A minibinder against an endospore appendages core domain-containing protein

The surface covered by the starting binder was a short loop running into a strand, with an asparagine, a threonine, a leucine and a tryptophan in a row. It belonged to an endospore appendages core domain-containing protein from Legionellaceae, and the binder was a helical chain of 92 residues. All structures and outcomes here were computed rather than measured, so every statement about binding is a prediction.

Target sequence: MTKYIHLSIVLLIGFLCSQAHAQKTINLSPNETKLLANNTLWTINATCTIQGSKRSHGKIKISVLKNKGTINGKNLSTGHATTVTVKNNSSISVSAEAGTQINLINLGNEGLQAVCNT

Starting binder: SDAAFARMSSPAKRRQIRADVRQGERNGDALSRGYAKAKTPEYKAFVIQQGYVFLAMQRALLKRAIDEDDDEQIAKIRSLMRRGRRIIRALQ

The binder's Asn27 and Ala30, in helix 2, and Gln50, Val53 and Phe54, in helix 3, surrounded target Trp42, while its Phe46 and Val47 lay against target Leu41. This was the initial working design, and each mutant was built from and compared with the working design of the moment. Swaps always refer to the binder.

With serine in place of Asp20, asparagine in place of Gln50 and serine in place of Ala60, predicted binding rose. The pose shifted, and the shorter Asn50 still touched target Thr40, Leu41 and Trp42 and hydrogen-bonded to the Leu41 backbone. Ser60 rested on target Ala20, which alanine had only grazed, while position 20 still just brushed target His21. A closer fit may explain the gain. All three swaps entered the working design.

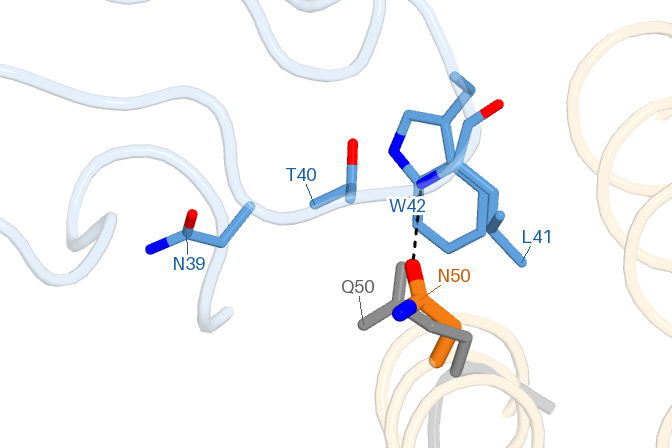
Asparagine in place of Gln50 near target Asn39 to Trp42, with the old side chain gray, the new one orange and the target's residues blue. In every panel, a dashed line is a polar contact in that particular model; the text goes by what most predictions agree on, which may be fewer bonds.

The effect of arginine in place of Gln16 and lysine in place of Arg64 was an improvement in predicted binding. Gln16, in helix 2, had lacked a steady partner, but arginine reached target His21 and hydrogen-bonded to the backbone of target Thr118. Lys64, in helix 3, retained the hydrogen bond to His21 and added one to the target's Ala20 backbone. Long cationic side chains are well suited to reaching backbone carbonyls. The binder's Ser1 also engaged target His21, Gln23 and Asn117. Both swaps were kept.

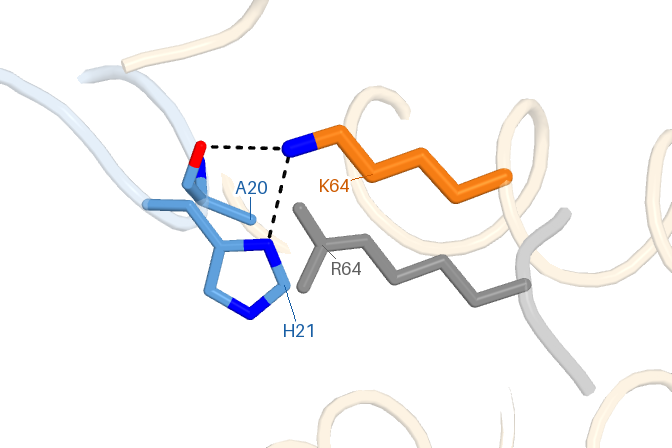
Lysine in place of Arg64, beside target Ala20 and His21.

When histidine in place of Phe46 and glutamine in place of Met57 were modeled, the complex was destabilized. Phenylalanine had lain against target Asn39 and Leu41, and methionine against target Ser18, but their more polar replacements only skimmed the surface. The binder's Ser1 contacts vanished too. Looser packing was a plausible cause, though the blame could not be divided.

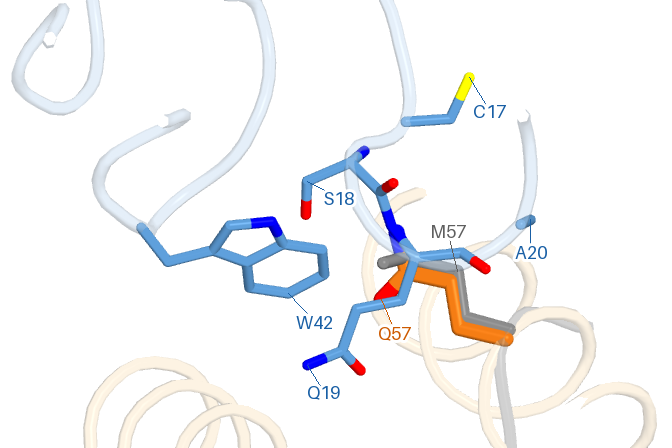
Glutamine in place of Met57, with target Cys17 to Ala20 and Trp42.

Modeled next were tyrosine in place of Asn27, leucine in place of Asn50 and valine in place of Met57, and they appeared to impair binding severely. No reliable complex emerged, so the new contacts were unknown. Leucine could not have supplied Asn50's side-chain hydrogen bond to the target's Leu41 backbone, and tyrosine may have crowded target Trp42.

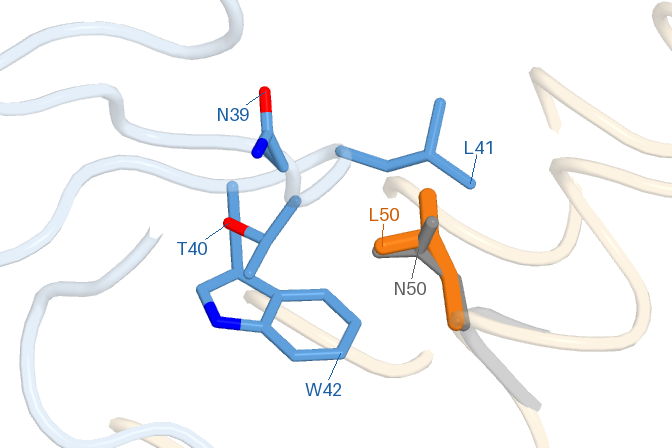
Leucine in place of Asn50, laid onto the earlier pose near target Asn39 to Trp42.

Under leucine in place of Phe5, valine in place of Ser20 and threonine in place of Leu61, predicted binding was worse. In the working design, Phe5 of helix 1 leaned on target His21, Ser20 now hydrogen-bonded to it, and Leu61 covered target Ala20. Valine has no hydroxyl to make that bond, and the smaller Leu5 and Thr61 found no steady partner. The binder's Ser1 also let go.

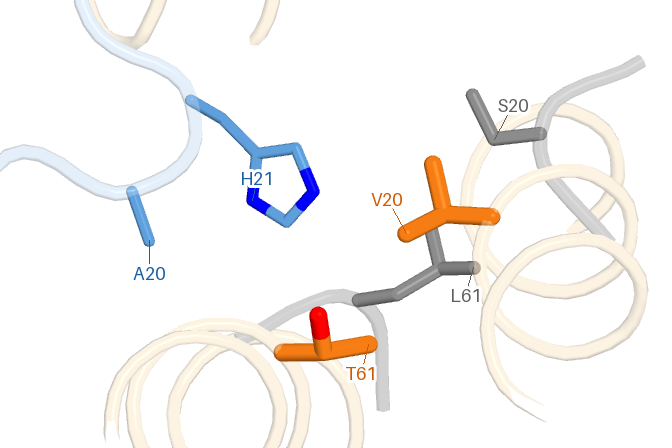
Threonine in place of Leu61 and valine in place of Ser20, near target Ala20 and His21.

Between the working design and a mutant with glutamine in place of Asn50 and arginine in place of Lys64, the predicted better binder was the working design, by far. Both swaps restored starting residues. Gln50 made the same contacts as asparagine, but the pose shifted, Arg64 lost hold of target Ala20 and His21, and the binder's Ser1 detached. The slightly longer amide may have altered how the whole binder sat.

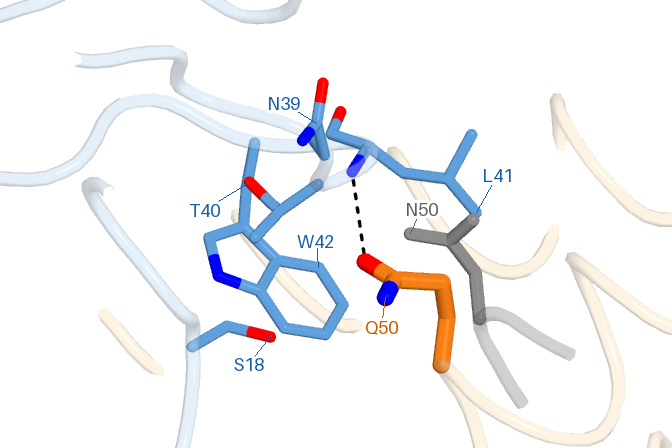
Glutamine in place of Asn50, with target Ser18 and Asn39 to Trp42.

With glutamate in place of Asn27 and phenylalanine in place of Leu31, predicted binding fell. In helix 2, position 27 still lay against target Trp42 and position 31 still grazed target Leu41. The binder's Gln23 even gained a hydrogen bond to the backbone of target Thr43. The contacts did not explain this loss.

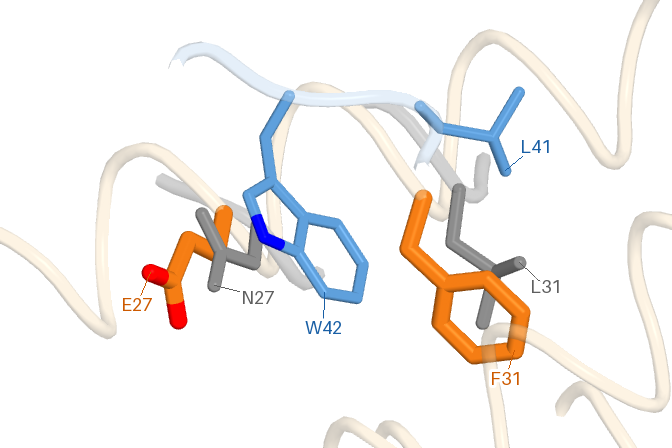
Glutamate in place of Asn27 and phenylalanine in place of Leu31, beside target Leu41 and Trp42.

The effect of tyrosine in place of Phe5, serine in place of Asn27 and proline in place of Val53 was a large drop in predicted binding. Ser27 still met target Trp42, but Pro53 lost valine's contact with that ring, although the binder's Met57 now reached it. Proline lacks a backbone NH and may have distorted helix 3. The binder also lost its contacts with target His21 from positions 1, 5 and 16.

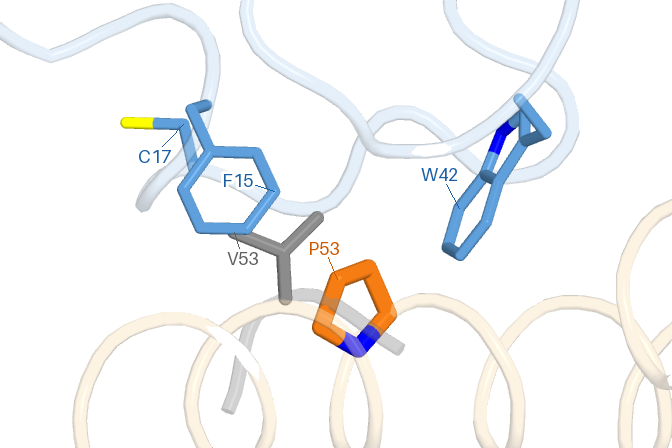
Proline in place of Val53, with target Phe15, Cys17 and Trp42.

When tyrosine in place of Gln23 and histidine in place of Lys64 were modeled, the complex was destabilized. Tyr23 hydrogen-bonded to the backbone of target Thr43, which glutamine had only brushed. The shorter His64, however, made none of lysine's bonds to target Ala20 and His21, and the binder's Ser1 lost its backbone bond to His21. These losses apparently outweighed the new bond.

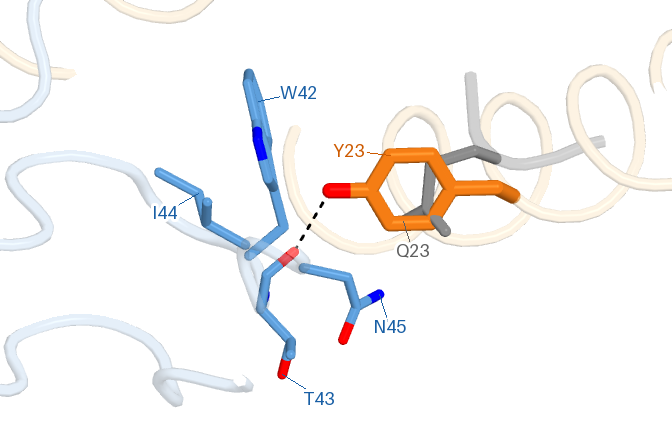
Tyrosine in place of the binder's Gln23, near target Trp42 to Asn45.

Phenylalanine was then modeled in place of each of Arg16, Val47 and Lys64, and it appeared to impair binding greatly. Phe47 touched target Leu41 as valine had. Phe16 and Phe64 both settled against target Ala20 and His21, but the hydrogen bonds of arginine and lysine were gone, as was the one from the binder's Ser20. Nonpolar contact seemed a poor substitute for polar bonds here.

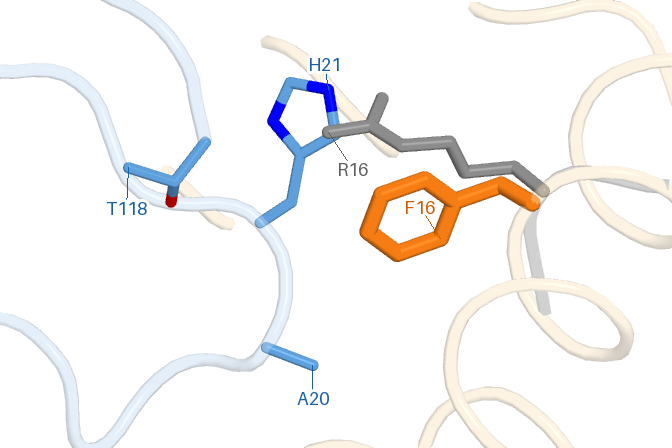
Phenylalanine in place of Arg16, with the old binder laid onto the new pose by target Ala20, His21 and Thr118.

Under tyrosine in place of Asn50 and glutamate in place of Leu61, predicted binding was far worse. The mutant could not be placed on the target with confidence. A large ring may not have fitted where asparagine met target Thr40, Leu41 and Trp42, and a carboxylate would have been a poor cover for the methyl group of target Ala20.

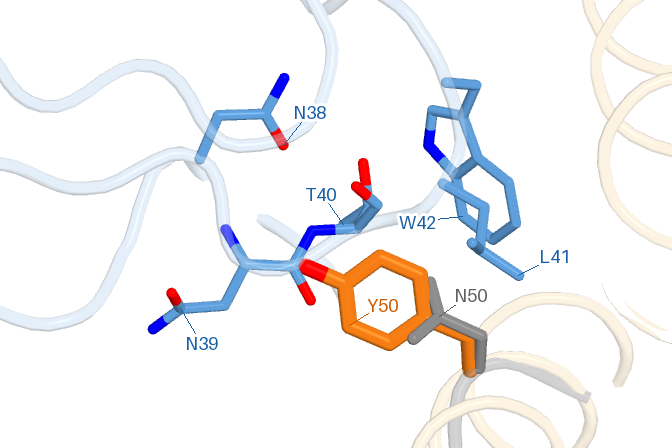
Tyrosine in place of Asn50, laid onto the earlier pose near target Asn38 to Trp42.

Between the working design and a mutant with histidine in place of Leu31, asparagine in place of Phe46 and histidine in place of Lys64, the working design was predicted to bind far better. No dependable binding arrangement was found. The swaps removed both the ring against target Asn39 and Leu41 and the amine bonded to target Ala20 and His21, so they probably weakened two patches at once.

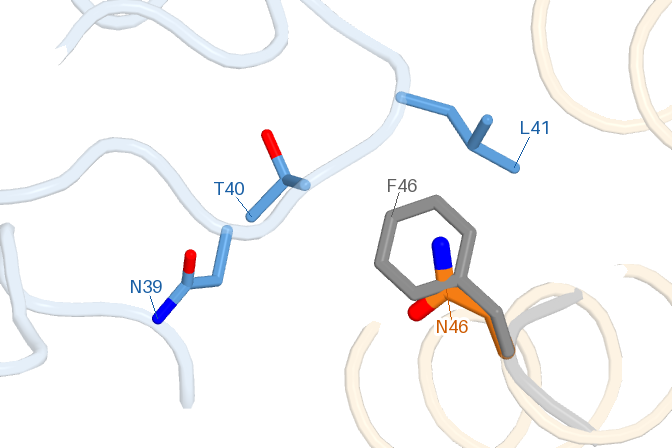
Asparagine in place of Phe46, laid onto the earlier pose beside target Asn39, Thr40 and Leu41.

With leucine in place of Phe46 and glutamine in place of Lys64, predicted binding fell. Leucine, though hydrophobic, only skimmed target Asn39 and Leu41, suggesting that the breadth of the ring mattered. Neutral Gln64 brushed target His21 without lysine's hydrogen bonds, and the binder's Ser20 also lost its bond to that histidine.

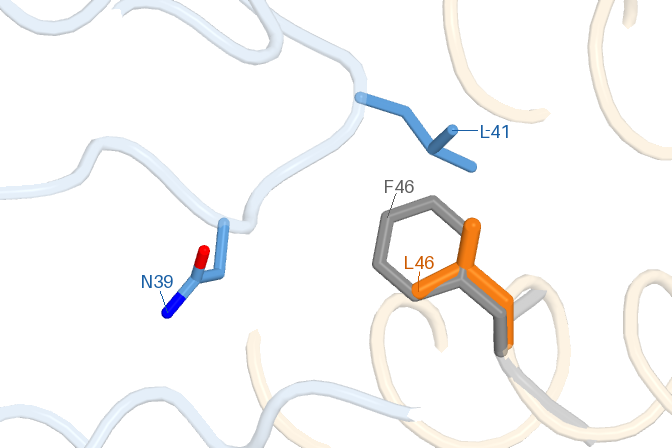
Leucine in place of Phe46, with the old binder laid onto the new pose by target Asn39 and Leu41.

The effect of leucine in place of Val53, serine in place of Ala56 and glutamine in place of Met57 was an improvement in predicted binding. The longer Leu53 bridged target Trp42 and Ser18. Positions 56 and 57 had merely rested on Ser18. Now Ser56 hydrogen-bonded to its backbone, while Gln57 bonded to the backbone of target Cys17 and paired main chain to main chain with Ser18. The binder's Phe46 also reached target Thr40. Gln57 had featured in a losing mutant earlier, so its value probably depended on the accompanying residues. All three swaps joined the working design.

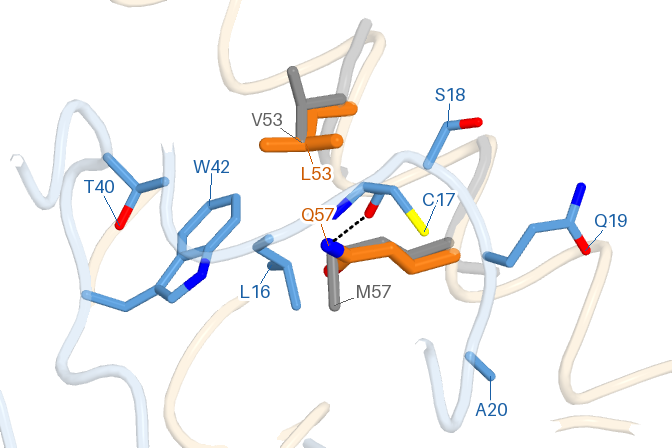
Glutamine in place of Met57 and leucine in place of Val53, with target Leu16 to Ala20, Thr40 and Trp42.

When tyrosine in place of Phe46, alanine in place of Ser56 and arginine in place of Lys64 were modeled, the complex was destabilized. Tyrosine added hydrogen bonds to the backbone of target Asn39 and Thr40. However, Ala56 lost the bond to target Ser18, Arg64 held target His21 but not the Ala20 backbone, and the binder's Ser1 came away. Any benefit from tyrosine may have been masked.

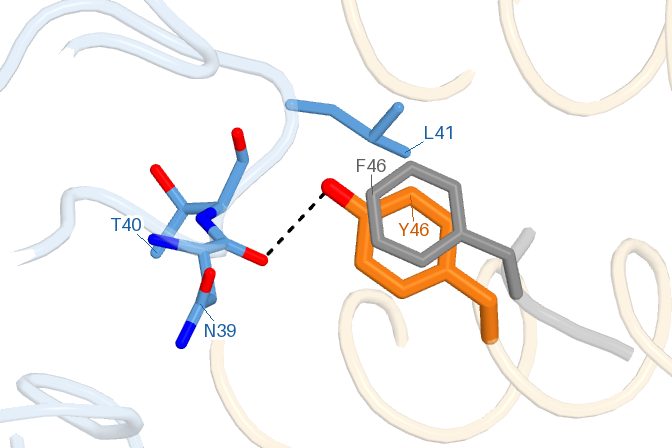
Tyrosine in place of Phe46, beside target Asn39, Thr40 and Leu41.

The next model had glutamine in place of Ser60 and threonine in place of Lys64, which appeared to impair binding. Ser60 had by now nestled against target Gln19 and Ala20, hydrogen-bonding to both, whereas glutamine only lay against target His21. Threonine was probably too short to do lysine's job and made no steady contact. The binder's Ser1 and Phe5 lost His21 as well.

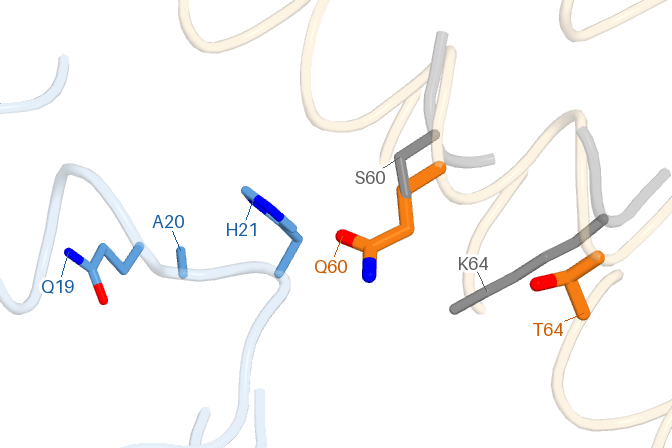
Glutamine in place of Ser60 and threonine in place of Lys64, near target Gln19, Ala20 and His21.

Under lysine in place of Ser60 and phenylalanine in place of Leu61, predicted binding was worse. Lys60 only grazed target Ala20, without serine's hydrogen bonds, and Phe61 lost leucine's contact with it. The binder's Ser1 detached again. The target loop seemed to pass too close to this part of helix 3 to welcome larger side chains.

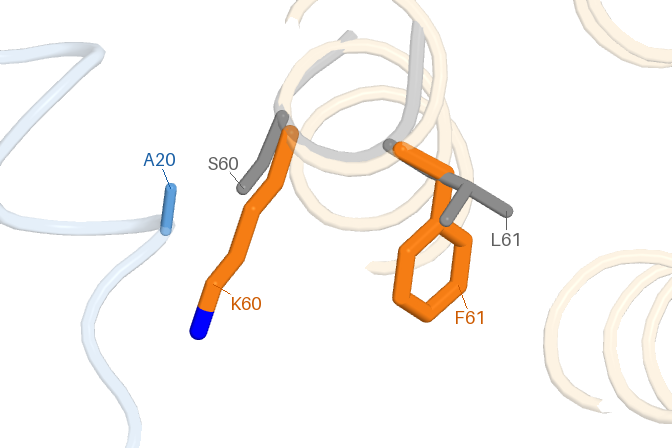
Lysine in place of Ser60 and phenylalanine in place of Leu61, with the old binder laid onto the new pose by target Ala20.

Between the working design and a mutant with methionine in place of both Phe5 and Tyr43, the predicted better binder was the working design. Position 43 only brushed target Leu41 either way. Met5, like leucine and tyrosine before it, failed to hold target His21, and the binder's Ser1 contacts disappeared. Phenylalanine may have helped to seat the start of the binder chain.

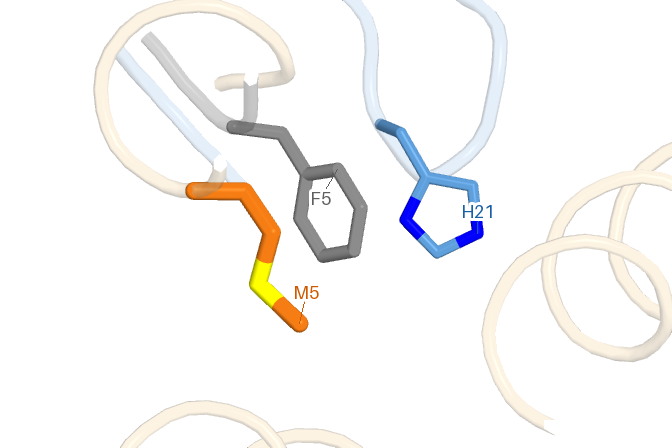
Methionine in place of Phe5, beside target His21.

With phenylalanine in place of Asn50, methionine in place of Leu53 and leucine in place of Ser56, predicted binding fell sharply. The modeling yielded no trustworthy complex. The swaps removed the polar groups that had bonded to the backbone of target Leu41 and Ser18, and the added bulk may have held helix 3 off the surface.

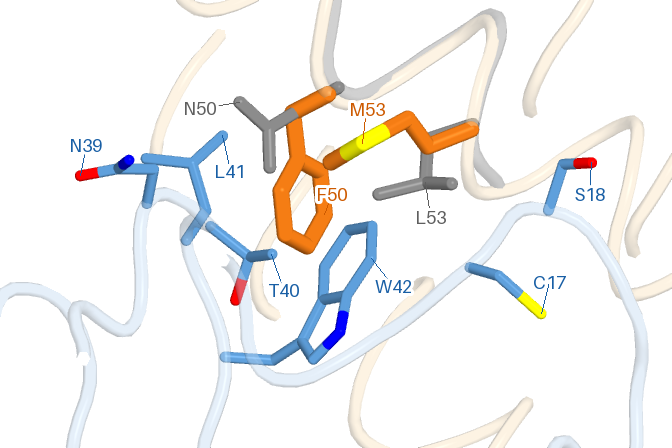
Phenylalanine in place of Asn50 and methionine in place of Leu53, laid onto the earlier pose by target Cys17, Ser18 and Asn39 to Trp42.

The best design overall was the one that gained Leu53, Ser56 and Gln57, having already acquired Arg16, Ser20, Asn50, Ser60 and Lys64. It was predicted to bind far better than the starting design, with a confidently modeled interface.

Final binder: SDAAFARMSSPAKRRRIRASVRQGERNGDALSRGYAKAKTPEYKAFVIQNGYLFLSQQRSLLKKAIDEDDDEQIAKIRSLMRRGRRIIRALQ

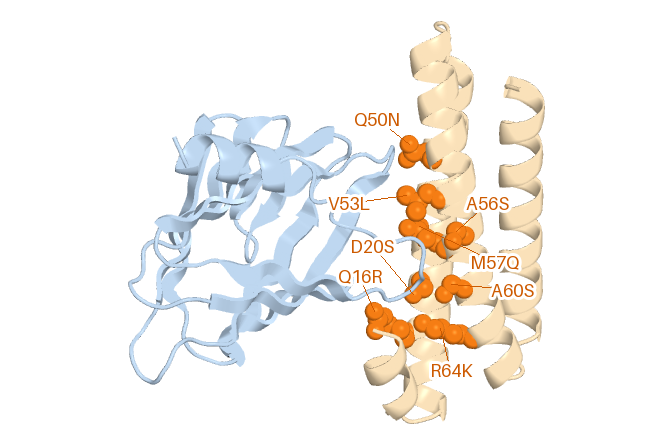
The whole final complex, with the target pale blue, the binder pale orange and the side chains that differ from the start as orange spheres.

Every mutant combined swaps, so the preferences at single positions remained inferences. Around target Leu41 and Trp42, the predictions favored mostly nonpolar cover from the binder's Ala30, Phe46, Val47, Leu53 and Phe54, with Asn27 alongside. They also favored a compact amide at position 50 to bond with the Leu41 backbone. Along the target loop from Cys17 to His21, they favored hydrogen-bonding side chains of the right length on the binder: small serines at 20, 56 and 60, glutamine at 57, and far-reaching arginine at 16 and lysine at 64. The binder's Phe5 and Leu61 added nonpolar contact with that loop, and its Ser1 contacts were often lost in poorer mutants.

The predictions argued against hydrophobic or aromatic residues at binder position 50, proline within helix 3, smaller or more polar residues at 46, bulk at 56 and 60, and replacing Phe5, Leu61 or Lys64. Above all, they favored covering the target's leucine and tryptophan while keeping the hydrogen bonds to its exposed backbone.